Designing a minibinder for a Campylobacter DUF3847 protein

The target is a DUF3847 domain-containing protein from Campylobacter, and the sequence used here may be a single domain of it. Its binding site combines a helical patch built around a methionine and a tryptophan, a short strand available for backbone pairing, and a hydrophobic helix face near the C-terminus.

Target sequence: MTTQQKQENLDYLYIEKLKTKSERQLKIMLDTLEKEIVKIQAEKTKLDKKFENRLKYRIKKGHFIKDALMEKWRTPNKELLEAIQEVKNGETTTYNSIDEMMKDLQQ

The starting binder, 80 residues long: PSRYDRRIRFLEQLRKLQDSGEVSVADLPEVIRENKETLEEVIQRVQGDKFTLPKSASNPKAIVVVLKHMIFEAIDKEAQ

All structures and outcomes here are computed, so each verdict reflects a predicted score for the interface and not a measured affinity. Every mutant is made from, and compared with, the best design so far, called the template. Substitutions are always in the binder and carry forward only when the mutant outranks the template.

What happens with F72L, which replaces a ring on the binder's third helix that lies against target M70, W73 and R74? The substitution is predicted to be tolerated, and the template stays. Leucine keeps M70 and R74 but loses W73, while binder Y4 and L11 lose touch with M70. A smaller hydrophobic side chain seems to be enough here.

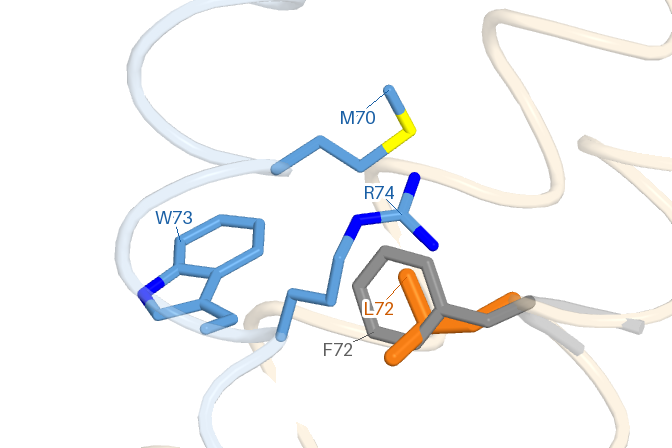
F72L beside target M70, W73 and R74, with the old side chain in gray, the new one in orange and target residues in blue. These views use one predicted model apiece and draw its polar contacts as dashes; some don't hold up in repeat predictions, and the text doesn't count them.

How does L53H fare on the binder's strand, where leucine pairs its backbone with target T93 and rests against Y95? The score is essentially unchanged. Histidine preserves both contacts and also leans on T93. The backbone hydrogen bond, which needs no particular side chain, may be what counts.

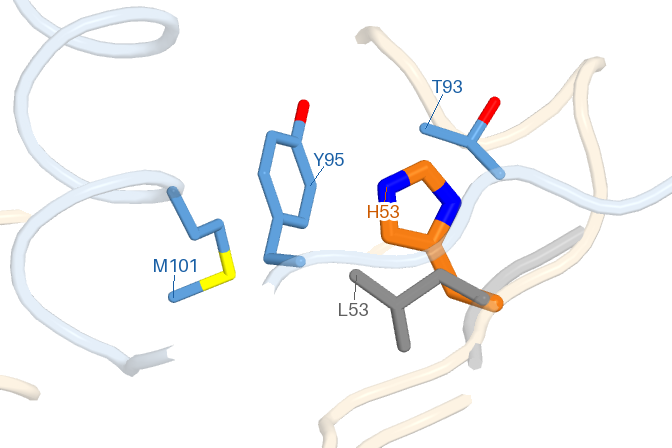
L53H with target T93, Y95 and M101.

In the first helix, binder R15 touches target W73, so what does R15Q do? This mutant is superior by the score and becomes the template. Glutamine still touches W73, and binder I75 loses its contact with target M70. A shorter, neutral side chain may suit a patch that carries the target's positive K66 and R74, though the contacts offer no clear explanation.

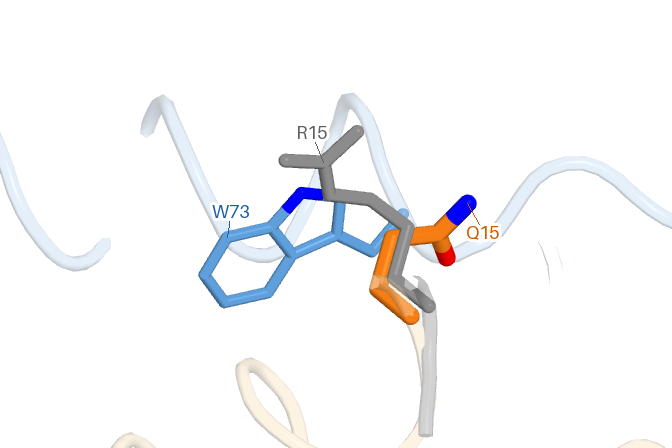
R15Q next to target W73.

What about F51Y + K55H? On the binder's strand, F51 pairs with the backbone of target Y95 and contacts Y95, I98 and M101, while K55 in the following loop bonds through its backbone to target E86 and E91. The predicted effect is neutral, so neither is kept. The backbone bonds survive, tyrosine trades target M101 for N96 and S97, and histidine adds a hydrogen bond to the backbone of T92. The preserved pairing may explain why so little changes.

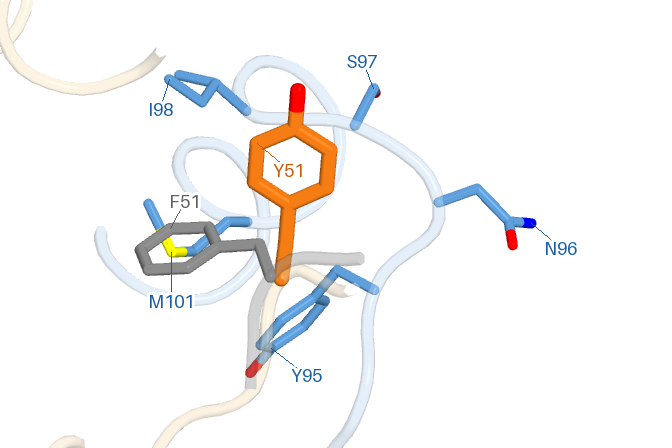
F51Y among target Y95, N96, S97, I98 and M101.

How does S58D + F72Y compare, changing a loop serine that grazes target L105 and the ring beside target M70, W73 and R74? It scores about level with the template. Aspartate finds no lasting partner, while tyrosine keeps the ring's contacts and hydrogen bonds to the backbone of M70 and R74. Those bonds bring no evident gain in this pair, perhaps because they only replace bonds to water.

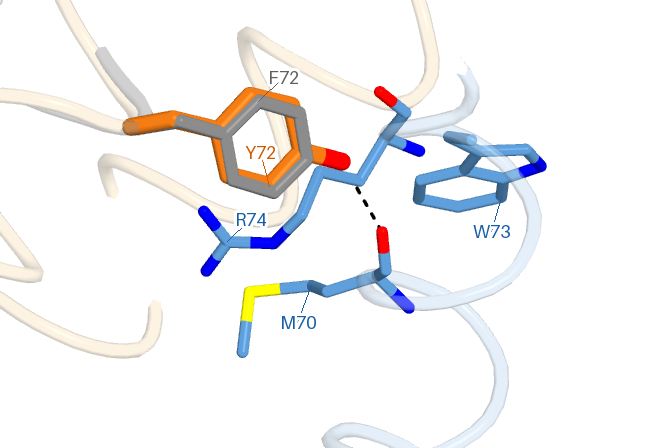
F72Y with target M70, W73 and R74.

Binder P60 sits against target L105 at the start of the third helix. Does P60K matter? It is predicted to be tolerated, without an advantage. Lysine still meets L105 and bonds to its backbone, but binder K55 and S56 lose their backbone bonds to target E86. These and other small shifts may cancel out.

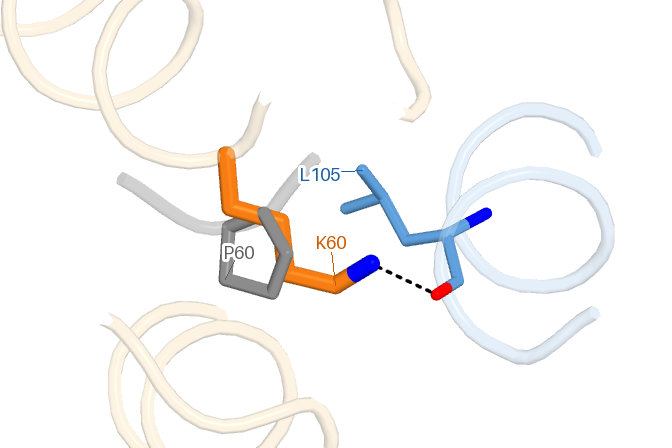
P60K beside target L105.

What follows from D76Y, at a third-helix aspartate that forms a salt bridge with target R74? The substitution is predicted to diminish binding and is dropped. Tyrosine makes no stable contact with the target, and binder I8 comes away from target K66 and W73. Losing the charge pair probably loosens this end of the interface.

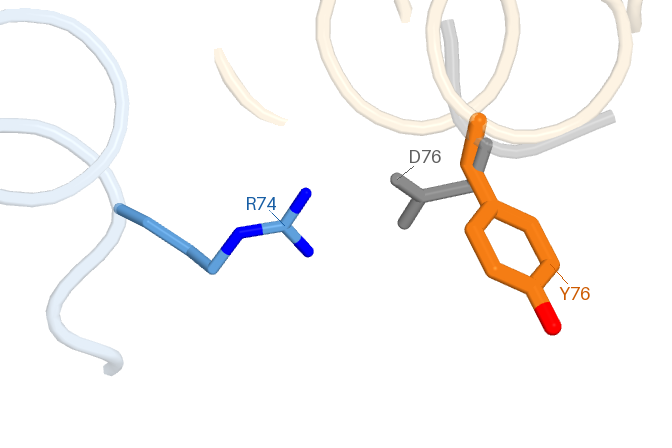
D76Y near target R74.

On the same helix, binder V65 touches target L80. What is the effect of V65A? It is predicted to boost binding, and A65 joins Q15 in the template. Alanine retains L80 and also meets target E79, which suggests that a smaller side chain lets the helix settle closer.

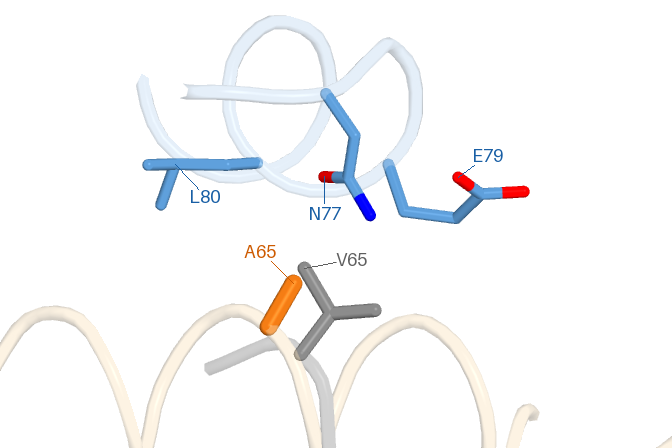
V65A with target N77, E79 and L80.

How about K68I, where the third-helix lysine lies along target W73 and hydrogen bonds to its backbone? The mutant is inferior by the score. Isoleucine only brushes W73. Lysine offers a long carbon stem for the ring and an amino group for the backbone, and a short, branched side chain apparently replaces neither.

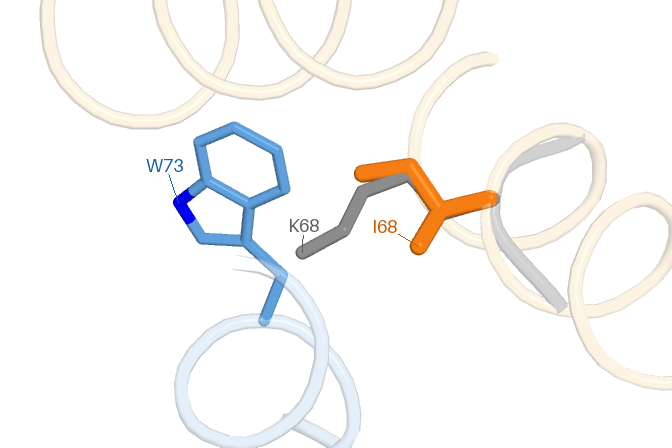
K68I next to target W73.

What does F72D do to the position facing target M70, W73 and R74? The predicted effect is negative. Aspartate contacts only R74, while binder Y4 and L11 lose M70 and binder I8 loses W73. An acid beside an arginine can look attractive, but it seems a poor exchange for hydrophobic cover over the methionine and tryptophan.

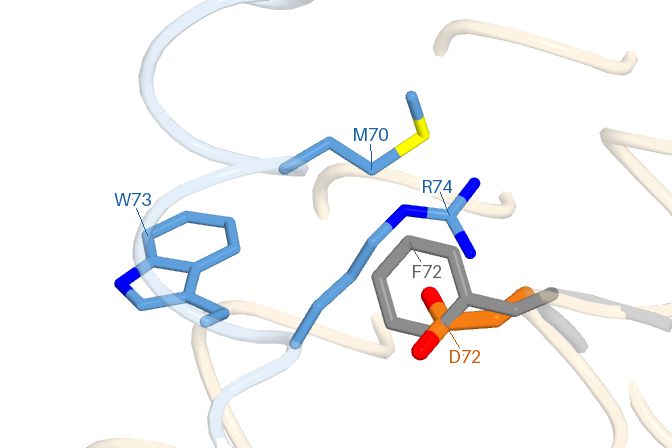
F72D with target M70, W73 and R74.

Binder R33, on the second helix, only skims target M102 and Q106. Where does R33W rank? It comes out about even with the template. Tryptophan settles against target D99 and M102, but extra contact at what is probably the rim of the interface seems to count for little.

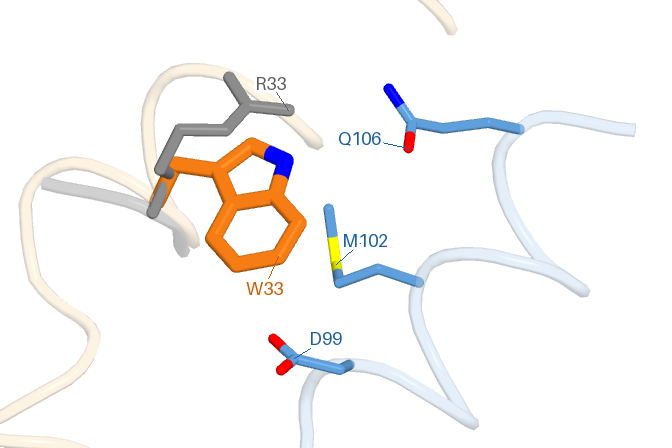
R33W near target D99, M102 and Q106.

What comes of F51L + I63L? In this template, binder F51 pairs with the backbone of target Y95 and touches Y95 and M101, while I63 on the third helix hardly reaches target L105. The pair is predicted to be advantageous, and both enter the template. L51 keeps the backbone bond and M101 but gives up the packing against Y95, and L63 now rests against L105. A better fit there is plausible, but neither substitution is tested alone, so the credit cannot be divided.

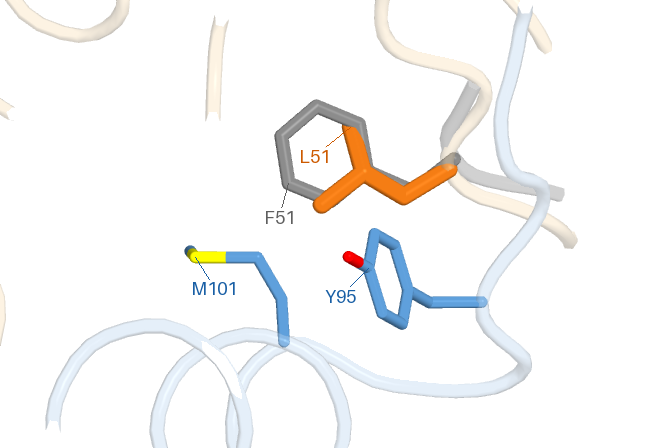
F51L beside target Y95 and M101.

How does the strand respond to L53N, at the leucine that pairs with target T93 and touches Y95? The score hardly moves. Asparagine holds the backbone bond and loses Y95, which binder L51 picks up. As with histidine, the pairing appears to matter more than the side chain.

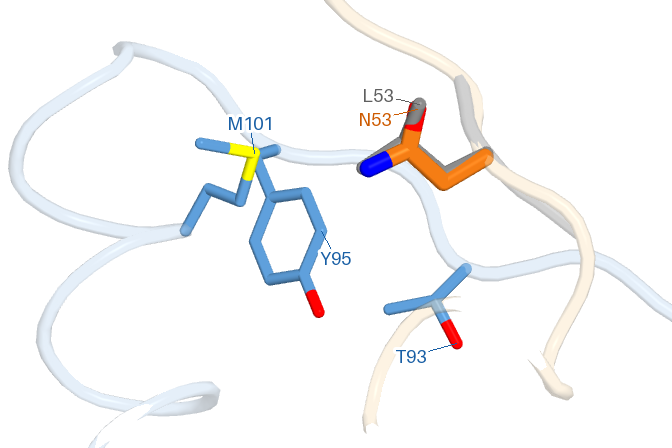
L53N with target T93, Y95 and M101.

Next door, binder P54 nestles against target A83, E86 and V87, so what does P54S change? The predicted effect is neutral. Serine keeps A83 and E86 and lets go of V87, implying that neither that contact nor the rigid proline ring is essential.

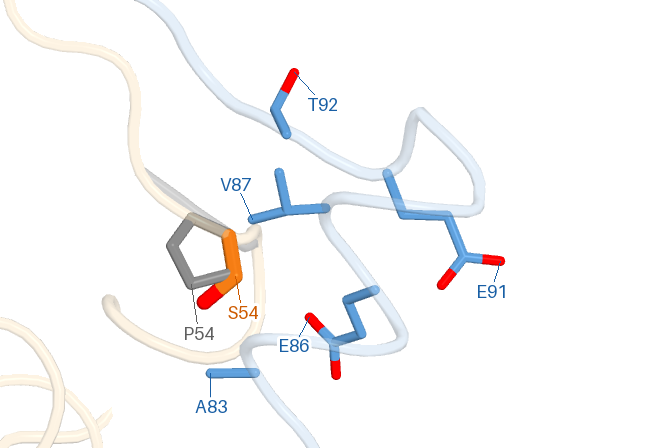
P54S among target A83, E86, V87, E91 and T92.

And P29D, at a second-helix proline touching target L105 and Q106? This substitution is predicted to be tolerated. Aspartate contacts target M102 instead, while binder V25 takes over L105 and Q106, which may make up the difference.

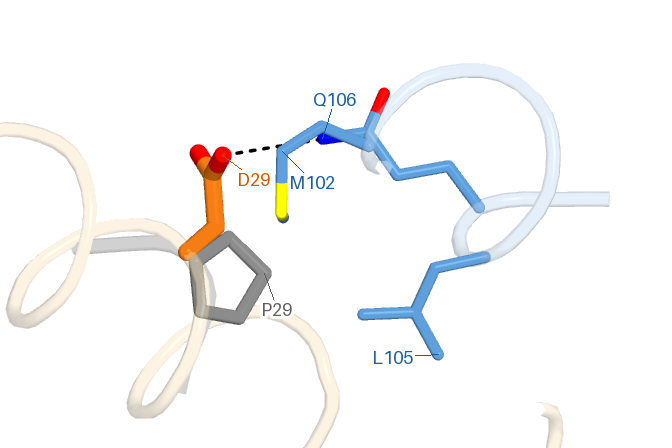
P29D with target M102, L105 and Q106.

Further along that helix, binder K36 forms a salt bridge with target D99. How does K36T fare? It ranks alongside the template. The bridge disappears, and threonine makes only glancing contact with target I98. This charge pair seems dispensable, possibly because it is exposed to water.

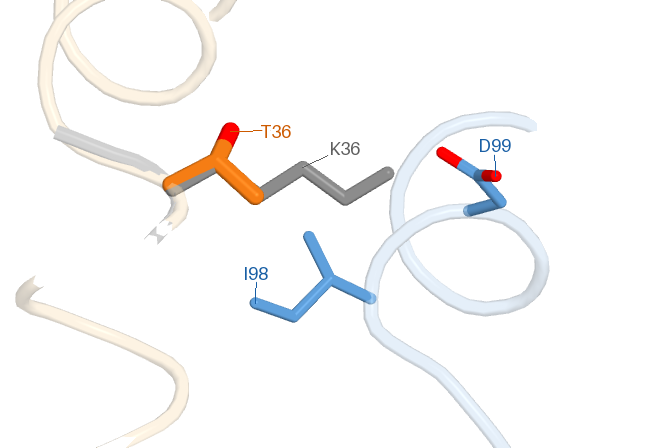
K36T near target I98 and D99.

What happens when F72R replaces the ring that meets target M70, W73 and R74? It is predicted to be severely damaging. Arginine bonds to the backbone of W73 but no longer packs against M70 or W73, and its positive charge sits close to R74. The first helix loses the same contacts as with F72D. Repulsion on top of lost hydrophobic packing would explain why the penalty is larger than for aspartate, while leucine and tyrosine are accepted.

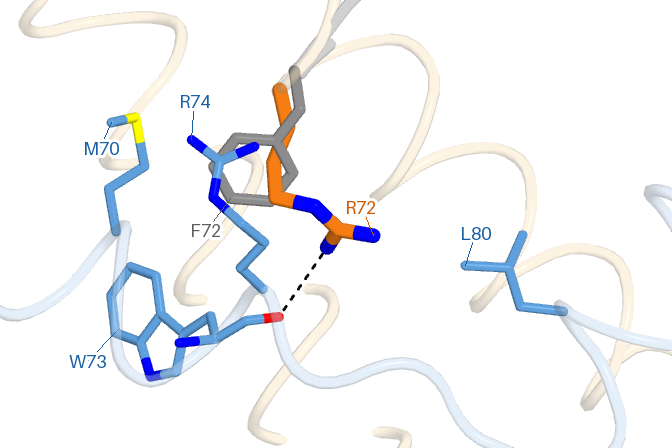
F72R with target M70, W73, R74 and L80.

What is the result of L28K + K36L, which changes the second helix's leucine against target L105 and its lysine paired with target D99? The mutant is far inferior by the score. K28 has no persistent target contact, and the binder shifts. Although L36 meets target I98, M101 and M102, binder I32 loses M102 and binder L39 loses I98. Since K36T is tolerated, a charge in place of L28 is the likelier cause, but leucine at 36 could also disturb the fit.

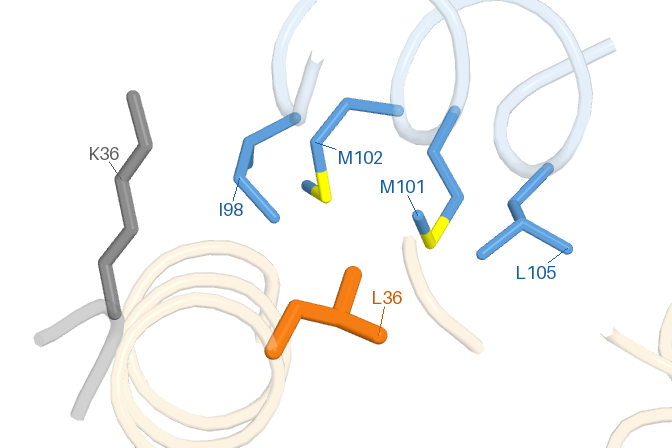
K36L with target I98, M101, M102 and L105, with the old binder overlaid on the new pose.

The best design overall carries R15Q + F51L + I63L + V65A. It is far superior to the start by the score, and its interface is predicted with confidence.

Its sequence: PSRYDRRIRFLEQLQKLQDSGEVSVADLPEVIRENKETLEEVIQRVQGDKLTLPKSASNPKALVAVLKHMIFEAIDKEAQ

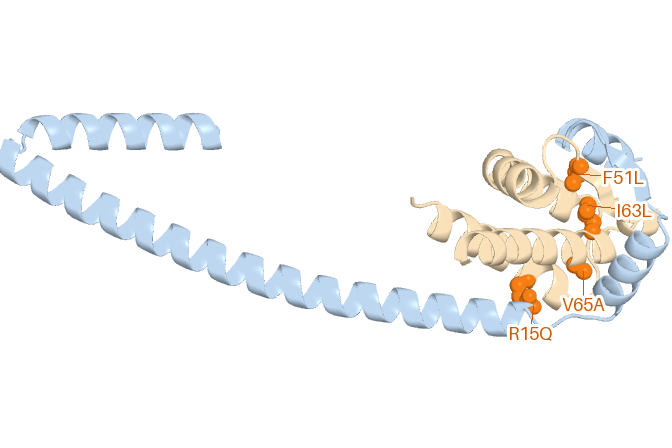
The whole final complex, with the target in pale blue, the binder in pale orange and side chains that differ from the start as orange spheres.

Around target M70 and W73, the predictions favor hydrophobic cover, supplied by binder Y4, I8, L11 and F72. Position 72 accepts phenylalanine, leucine or tyrosine, and a charge of either sign is best avoided. Nearby, they favor keeping binder K68 against target W73 and binder D76 against target R74, with glutamine over arginine at binder position 15 and a small alanine at 65, facing target E79 and L80.

Along the target's strand, from T92 to Y95, the modelled interface relies on backbone pairing with binder positions 51 and 53, and side chains there have considerable freedom. On the target's I98, M101, M102 and L105, the predictions favor a hydrophobic face made of binder L28, I32, L39 and I43, along with leucines at 51 and 63 taken together. Binder positions 29 and 33 look permissive, and the salt bridge from 36 appears optional, but lysine at 28 combined with leucine at 36 is a pairing to avoid.